# Reshaping a minibinder for a leucine-binding protein domain

The target, a leucine-binding protein domain-containing protein from Pseudomonadota (possibly one domain of it): MPIASLTTSEADIQAMGVTAAVGHITSATYFQSQESPQNRACLERYRRKVGGDVVTNMCWEAAYFQLHIVAQALRRCGTDKPDILRPAILGSEFDAPQGRVRIDPVNAHTHVWPKIGRVAQNGQFDILLASQTAIAPEPYLVSHYPDELETPMAGWH

The starting minibinder, 69 residues long: GKTFMERLLELAEADDEDEVDDLIFDFIEEEEKESGDGPDVFVVESDNGTLIIEAASSDSDRMIFQPSN

Predicted complex (target, then binder):
């Protein structure tokens, strides 16, 4: 996938050079720049613990909410036995920085909150569009066709 | 040091959400030091099985638990 290299954090923009990146459009489930109460609170706690600026991206945010979900499941079931812990993880929800995520009870993928961001002159992202609901993760898919709107897309897309 | 599962159990025992976040920040930062690039995949082995937490991409945002035996 030759284009996967631009999914794409504020740190990536700094590495490319902000001037070269201004105006570029990208999609992600999480931007550090996004304005949400959960992201603001999470970053405030992280900055306080580190004592300075922090770098967070989509991978970091995924680890963050996944660890929360596993911890909540362990707390609820009191054991790490696979036949008990796995069902406790499936279907779990968490108010993550990106939005309220859910572990799909059938396939264990995460229902996520896709966004479209444009690089601003300060090296942050302006969020142009954001999903109004959690969606199965399809990072390249925005569909207006009736068949695709009501049917999950398979494979690469 | 503590195993990855022992650290997960510490998270489960924490009393409030601020304490949980502090432990998670430490957890992620320690995994980043071990891997050098940050957590793409957490692989946790325990007496009861293997938990794989995939953090790096849309294809790997899946949580998988596989018993070891």
């Amino acid at each position: 996938m030759p284009i996967a290299s631009l999914t794409t954090s504020e740190a990536d923009i700094q590495a490319m050079g902000v001037t070269a990146a201004v105006g570029h459009i990208t999609s992600a489930t999480y931007f550090q720049s996004q304005e949400s109460p959960q992201n603001r609170a999470c970053l405030e706690r992280y900055r306080r613990k580190v004592g300075g600026d922090v770098v967070t991206n989509m991978c970091w945010e995924a680890a963050y909410f996944q660890l929360h979900i596993v911890a909540q499941a362990l707390r609820r079931c009191g054991t790490d036995k696979p036949d008990i812990l796995r069902p406790a993880i499936l279907g779990s929800e968490f108010d993550a920085p990106q939005g309220r995520v859910r572990i799909d009870p059938v396939n264990a993928h995460t229902h996520v909150w896709p966004k479209i961001g444009r690089v601003a002159q300060n090296g942050q992202f302006d969020i142009l569009l954001a999903s109004q609901t959690a969606i199965a993760p399809e990072p390249y898919l925005v569909s207006h066709y009736p068949d695709e709107l009501e049917t999950p897309m398979a494979g690469w897309h | 040091g503590k195993t990855f599962m022992e650290r997960l159990l510490e998270l489960a025992e924490a009393d409030d959400e601020d304490e949980v976040d502090d432990l998670i920040f430490d957890f992620i930062e320690e995994e980043e030091k071990e891997s050098g690039d940050g957590p793409d995949v957490f692989v946790v082995e325990s007496d009861n099985g293997t938990l794989i937490i995939e953090a790096a991409s849309s294809d790997s945002d899946r949580m998988i638990f596989q018993p070891s035996n």

The site centers on a target helix carrying Ala63, Tyr64, Leu67 and Val70, a largely nonpolar surface with the target's charged Arg45, Lys49, Arg75 and Asp80 nearby. The binder covers it with two helices and three strands, the last of which forms a backbone hydrogen bond with target Ala108.

All structures here, and the direction of every binding change, are computed predictions that no measurement has confirmed. Each candidate is made from and compared with the working design, the best so far. Residues belong to the binder unless marked as the target's.

## E29Q/F65R

Q: Glu29 in helix 2 hydrogen-bonds to target Tyr46, and Phe65 in strand 3 rests on target Pro82 and Arg86. What do glutamine and arginine do there?

A: Predicted affinity is about unchanged, so the working design stays. Gln29 keeps the hydrogen bond, which needs no charge. Arg65 finds no lasting partner, but the binder shifts and Leu51 reaches target Pro82 and Leu85, perhaps compensating.

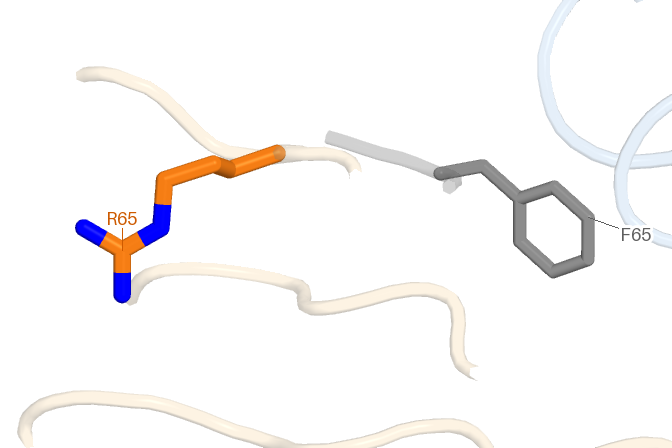
F65R, with the old binder laid onto the new pose; old side chains are gray, new ones orange and target residues blue, though none is near enough to draw here. These views use one predicted model apiece and draw its polar contacts as dashes; a bond that most other predictions lack is treated as absent in the text.

## N48Y

Q: The loop residue Asn48 hydrogen-bonds to target Asp80 and touches target Lys81 and Pro82. How does tyrosine fare?

A: It comes out level in the prediction and is not kept. Tyr48 retains the packing without the hydrogen bond, suggesting that this bond is dispensable.

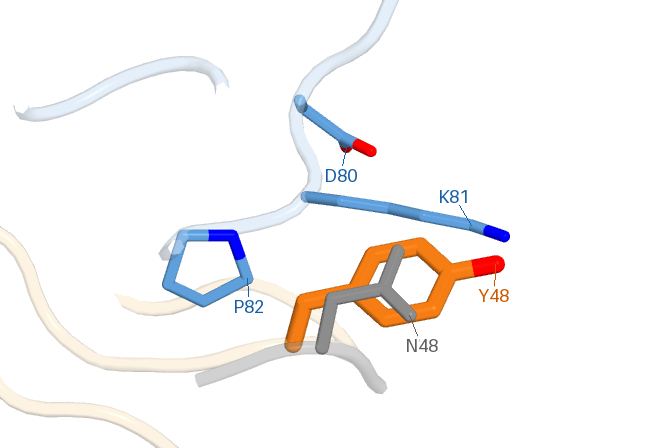
N48Y with target Asp80, Lys81 and Pro82.

## D21W/N48K/M63H

Q: Asp21 in helix 2 forms a salt bridge with target Arg45 and hydrogen bonds with target Tyr64 and His68. Asn48 bonds to target Asp80, while Met63 in strand 3 lies against target Gln66, Val70, Ile89 and Ile103. What if all three change?

A: The combination is predicted to weaken binding greatly and is dropped. No reliable bound arrangement emerges. Tryptophan cannot replace the salt bridge, and polar histidine may suit its greasy surroundings poorly, but no single swap can be blamed.

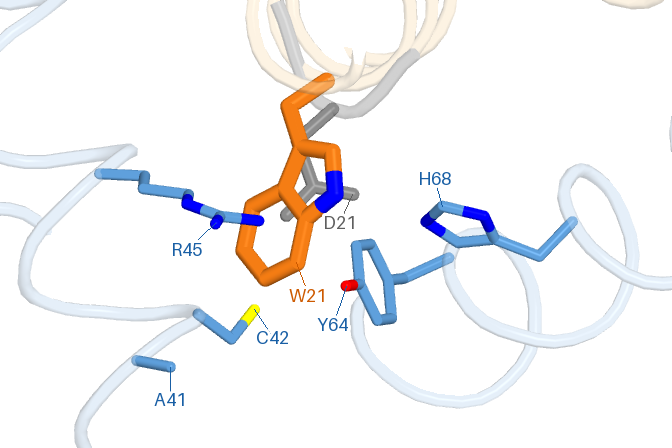
D21W with target Arg45, Tyr64 and His68.

## F25Y/S46R/P67N

Q: Phe25 in helix 2 nestles among target Cys42, Arg45, Tyr46, Lys49, Trp60 and Tyr64. On the strands, Ser46 grazes target Asp80 and Pro67 has no regular partner. What follows from swapping them?

A: The predicted effect is neutral, and the working design stands. Tyr25 hydrogen-bonds to the backbone of target Cys42, while Arg46 and Asn67 make little contact. The binder shifts and loses packing at Asn48 and Leu51, possibly offsetting the new bond.

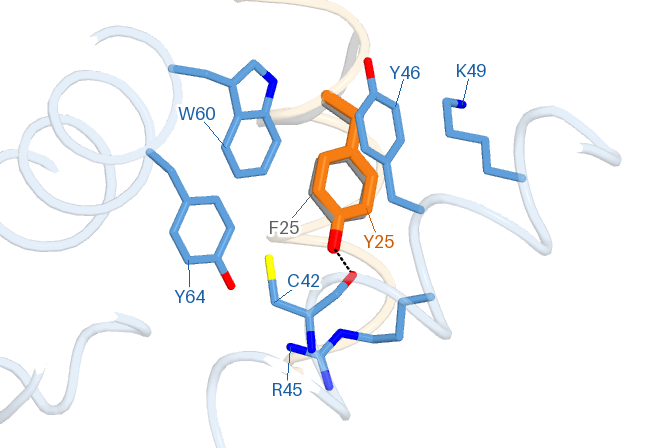
F25Y with target Cys42, Tyr46, Trp60 and Tyr64.

## M63F

Q: Met63 fills the space beside target Val70, Ile89 and Ile103. What does an aromatic ring do there?

A: Predicted affinity holds steady, and methionine stays. Phe63 meets the same neighbors and keeps the backbone bond to target Ala108, so the patch seems to accept either large nonpolar side chain.

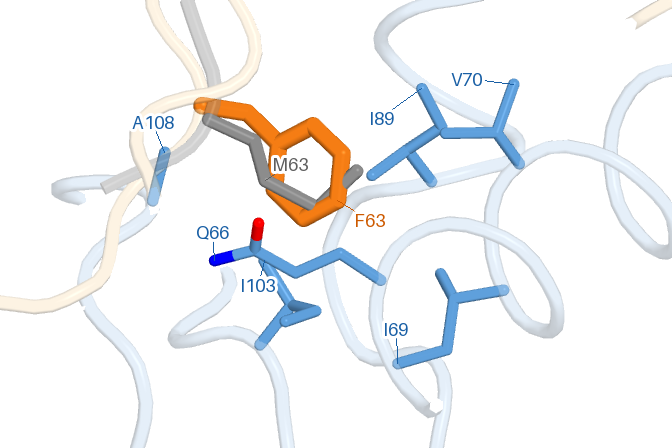
M63F with target Val70, Ile89, Ile103 and Ala108.

## I28L/E54D/A55V

Q: Ile28 in helix 2 touches target Trp60, Ala63 and Tyr64. The backbone of Glu54 in strand 2 bonds to target Gln66, and the loop's Ala55 meets target Ala63. How do conservative swaps play out?

A: The complex is predicted to be about as stable, and none is kept. Leu28 trades target Ala63 for target Leu67, Asp54 loses the backbone bond, and Val55 keeps alanine's partner. Packing seems mostly redistributed.

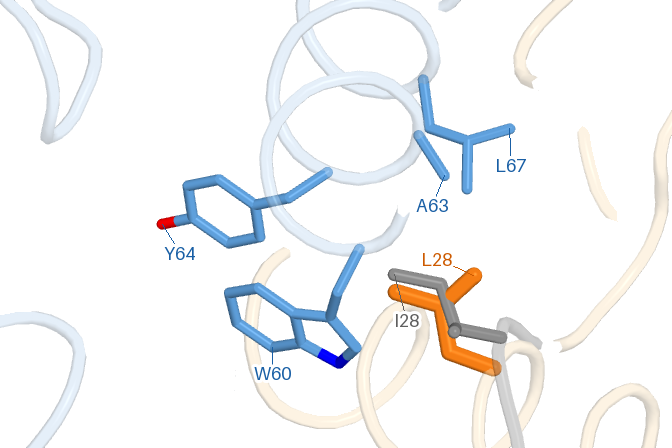
I28L with target Trp60, Ala63, Tyr64 and Leu67.

## L9Q/I24A/F25M

Q: Leu9 in helix 1 has no lasting contact. In helix 2, Ile24 touches target Tyr64, Leu67 and His68, and Phe25 occupies the pocket by target Trp60. What happens with glutamine, alanine and methionine?

A: The prediction is a tie, leaving the working design in place. Gln9 stays unengaged and Ala24 reaches only target Leu67. Met25 keeps all the ring's neighbors, hinting that nonpolar bulk matters more there than aromaticity.

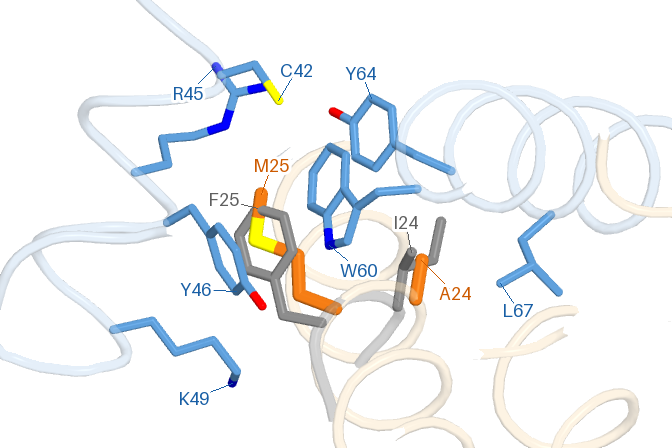
F25M and I24A with target Tyr46, Trp60, Tyr64 and Leu67.

## D26S

Q: Asp26 in helix 2 forms a salt bridge with target Lys49. Does removing its charge matter?

A: Predicted binding hardly moves, and the swap is not adopted. Ser26 hydrogen-bonds to the same lysine, apparently an adequate substitute.

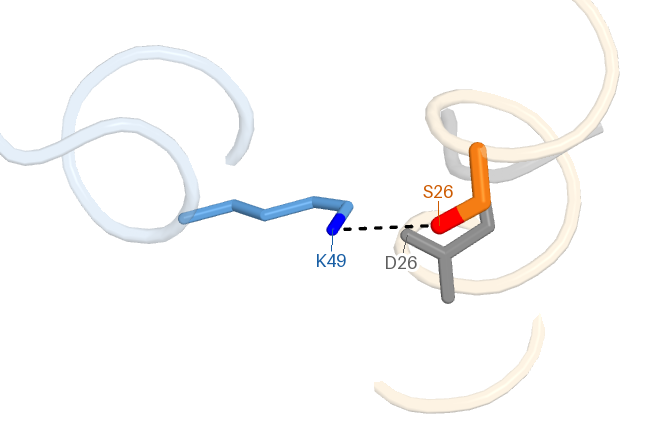
D26S with target Lys49.

## F25G/N48K

Q: Phe25 sits against target Tyr46, Trp60 and Tyr64, and Asn48 against target Asp80, Lys81 and Pro82. What comes of glycine and lysine?

A: The pair is predicted to destabilize the complex severely and is discarded. The binder cannot be placed with confidence. Glycine would empty the pocket and could loosen helix 2, although N48K, shared with the D21W candidate, may also contribute.

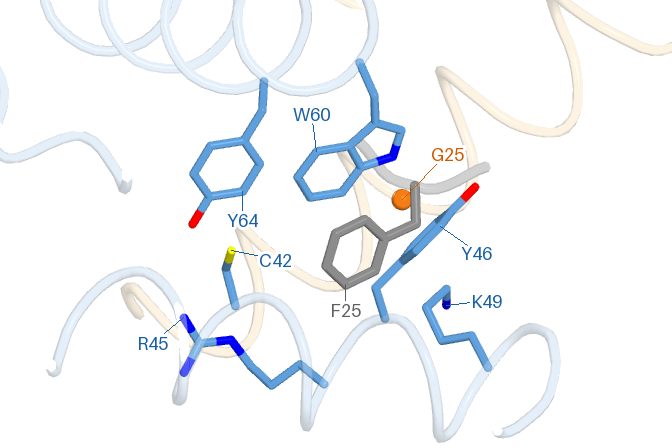
F25G with target Tyr46, Trp60 and Tyr64.

## I24L

Q: Ile24 lies on target Tyr64, Leu67 and His68. What does its isomer leucine change?

A: Predicted affinity decreases, so isoleucine stays. Leu24 touches the same residues, while Ala12 gains target Ala71 and Leu51 loses target Val70. These contacts do not explain the drop. Since alanine is tolerated here alongside other swaps, leucine's particular shape may be the trouble.

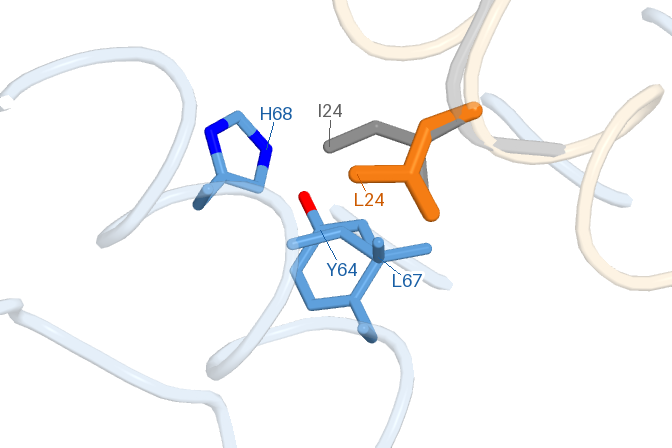
I24L with target Tyr64, Leu67 and His68.

## M5W/E29A/R62L

Q: Met5 in helix 1 touches target Asp80, Glu29 bonds to target Tyr46, and Arg62 in strand 3 lies along target Ala108 and His109. How does a more nonpolar trio do?

A: It draws even in the prediction and is set aside. Trp5 spreads onto target Val70, Leu74 and Leu85, Ala29 loses the hydrogen bond, and Leu62 moves to target Gln66. Gains and losses may cancel.

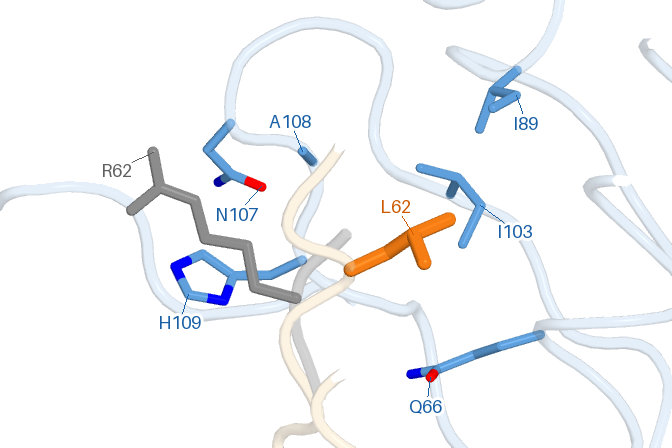
R62L with target Gln66, Ala108 and His109.

## L9Y/V20T/I28V

Q: Leu9 is unengaged, Val20 in helix 2 touches target His68, and Ile28 meets target Trp60, Ala63 and Tyr64. What do these swaps bring?

A: No clear change in binding is predicted, and none carries forward. Tyr9 reaches target Leu74 and bonds to the backbone of target Asp80, while Thr20 keeps valine's contact. The shorter Val28 only skims the surface, perhaps spending what tyrosine gains.

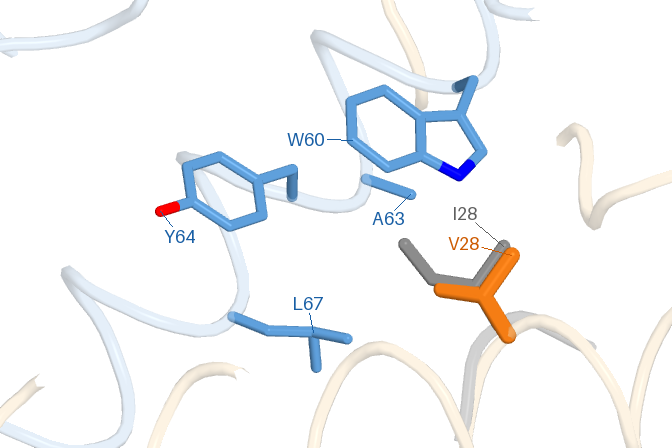
I28V with target Trp60, Ala63, Tyr64 and Leu67.

## S58E/M63I/F65L

Q: The loop's Ser58 has no regular partner. Met63 covers target Val70, Ile89 and Ile103, and Phe65 target Pro82 and Arg86. What is the effect of changing them together?

A: Predicted affinity stays about the same, as does the working design. Glu58 finds no partner, and Ile63 keeps only target Ile89. Leu65 adds target Leu85 and Glu17 pairs with target Arg45, which may make up the difference.

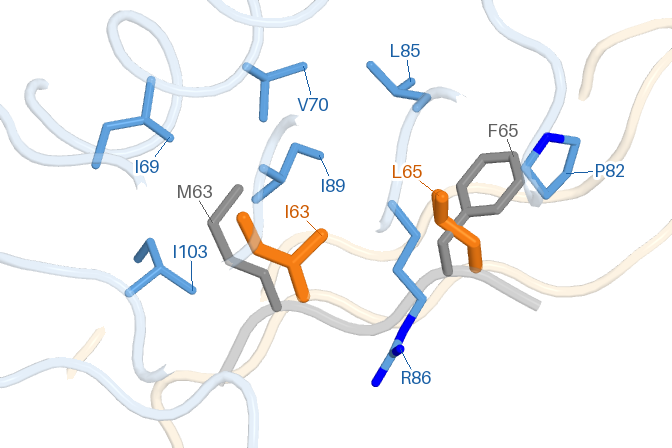
M63I and F65L with target Pro82, Leu85, Arg86 and Ile89.

## L11R/A55V/A56V

Q: The backbone of Leu11 in helix 1 bonds to target Arg75. In the loop after strand 2, Ala55 touches target Ala63 and Ala56 brushes target Cys59. What do an arginine and two valines do?

A: They are predicted to strengthen binding greatly, and this becomes the working design. Val55 covers target Cys59, Ala62 and Ala63. Neither Arg11 nor Val56 holds a contact, but Met5 and Leu8 gain target Leu74, and Leu8 also target Ala71.

Better nonpolar packing in both regions is a plausible cause. The credit belongs to the set, especially as the earlier combination containing A55V shows no gain.

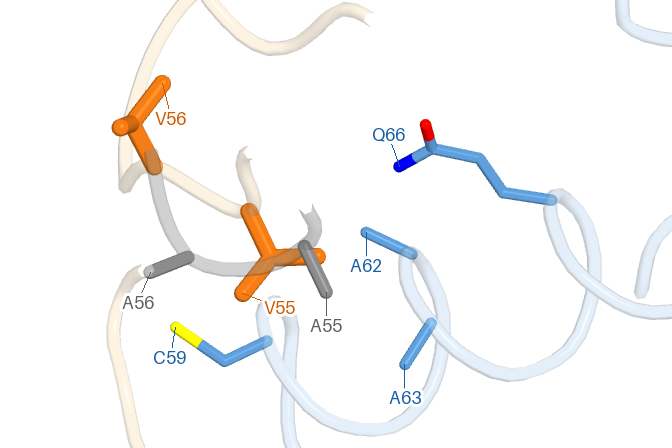
A55V and A56V with target Cys59, Ala62, Ala63 and Gln66.

## S58E

Q: Ser58 still has no steady partner. What does glutamate do on its own in this loop?

A: Predicted affinity increases, and the swap joins the working design. Glu58 hydrogen-bonds to target Ser27, presumably thanks to its longer reach, and Asp61 gains a bond to target Gln66. Its lack of contacts in the earlier candidate suggests that the surrounding sequence matters.

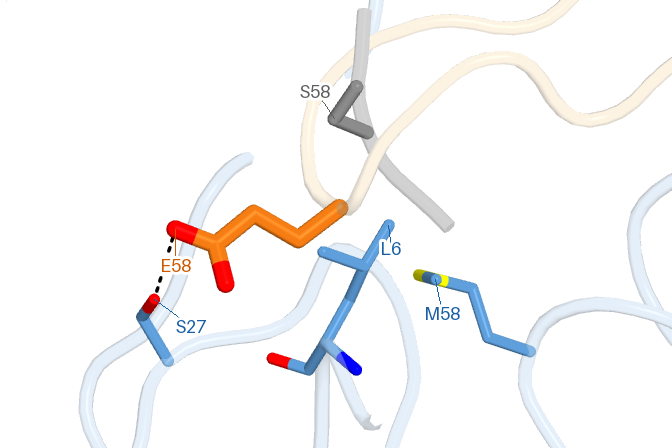
S58E with target Leu6, Ser27 and Met58.

## D37E/F42L/V44I

Q: The loop's Asp37 is unengaged. In strand 1, Phe42 touches target Cys59 and Ala63, and Val44 grazes target Leu67. How do chemically similar replacements fare?

A: This candidate comes out behind in the prediction and is dropped. Leu42 and Ile44 both meet target Leu67, and Glu37 brushes target Asn57. Position 42 loses target Cys59 and Glu58 loses its hydrogen bond, either of which might contribute.

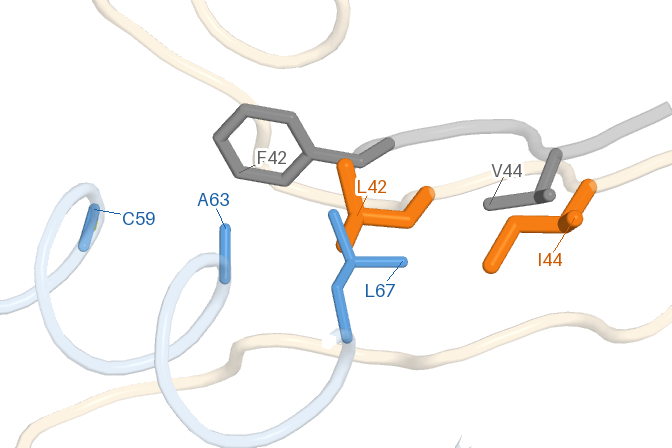
F42L and V44I with target Cys59, Ala63 and Leu67.

## F65L

Q: Phe65 now rests on target Pro82 and Leu85. What happens with leucine alone?

A: The predicted effect is negative, so phenylalanine remains. Leu65 keeps those neighbors and adds target Arg86, but Met5 loses target Leu74 and Leu85, and Phe42 loses target Cys59. The cost may be indirect and specific to this design, since earlier combinations tolerate leucine or arginine here.

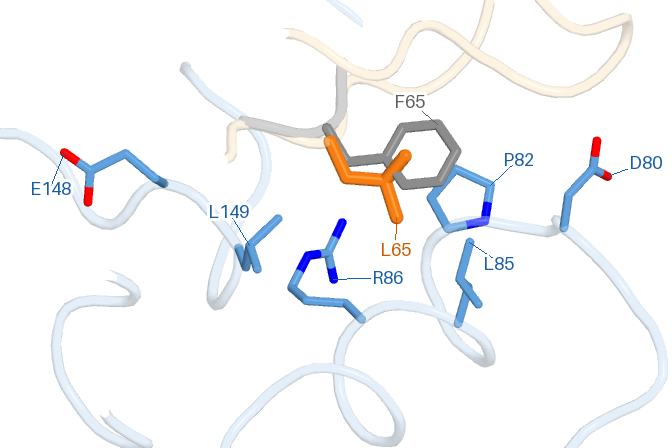
F65L with target Pro82, Leu85 and Arg86.

## D59V/D61P

Q: In the loop before strand 3, Asp59 skims target Thr29 and Val112. Asp61 touches target Ala62 and hydrogen-bonds to target Gln66 and Thr110. What if both acids become nonpolar?

A: The pair is predicted to stabilize the complex and is kept. Val59 settles against target His109, Pro137, Leu141 and Val142. Pro61 meets target Ala62, Phe65 and Thr110, preserving the backbone bond to that threonine. Valine likely suits its mostly nonpolar patch, and proline may stiffen the loop. Together they appear to outweigh lost hydrogen bonds, including that of Glu58.

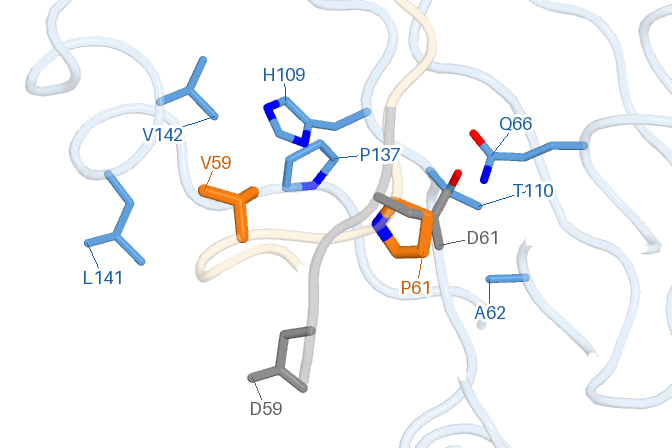
D61P and D59V with target Ala62, His109, Thr110, Pro137, Leu141 and Val142.

## L11R/A55V/A56V/S58E/D59V/D61P together

The best design overall, far ahead of the start in the prediction and with a confidently modelled interface: GKTFMERLLERAEADDEDEVDDLIFDFIEEEEKESGDGPDVFVVESDNGTLIIEVVSEVSPRMIFQPSN

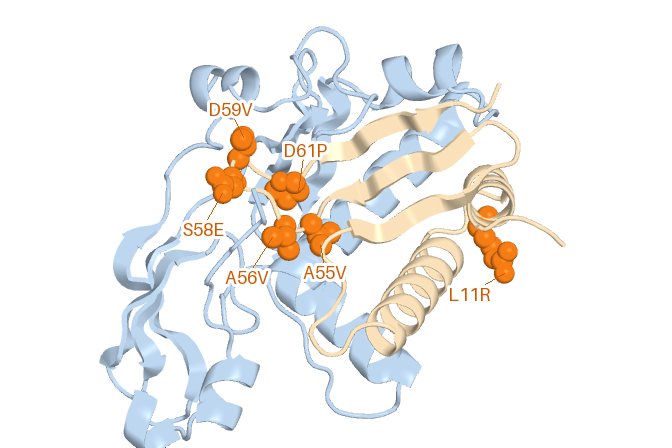
The final complex, with the target pale blue, the binder pale orange and side chains that differ from the start as orange spheres.

## What this target wants

The predictions favor a helix 2 that presents Asp21 to target Arg45, Tyr64 and His68, beside nonpolar Ile24, Phe25 and Ile28. Position 25 appears to need bulk, with tyrosine and methionine tolerated in combinations. Met5 and Leu8 cover the area around target Leu74. Strand 3 does well with methionine or phenylalanine at 63 and phenylalanine at 65, while the acids at 26 and 29 seem optional.

Every predicted gain involves the loop from 55 to 61. The favored version has valines at 55 and 59 against nonpolar target patches, and Pro61 beside target Thr110. Glu58 helps as a single swap, though its hydrogen bond does not persist.

The predictions disfavor leucine at 24 and, with the remodelled loop, leucine at 65 or D37E/F42L/V44I. They most strongly disfavor the combinations that pair Lys48 with Gly25, or with Trp21 and His63.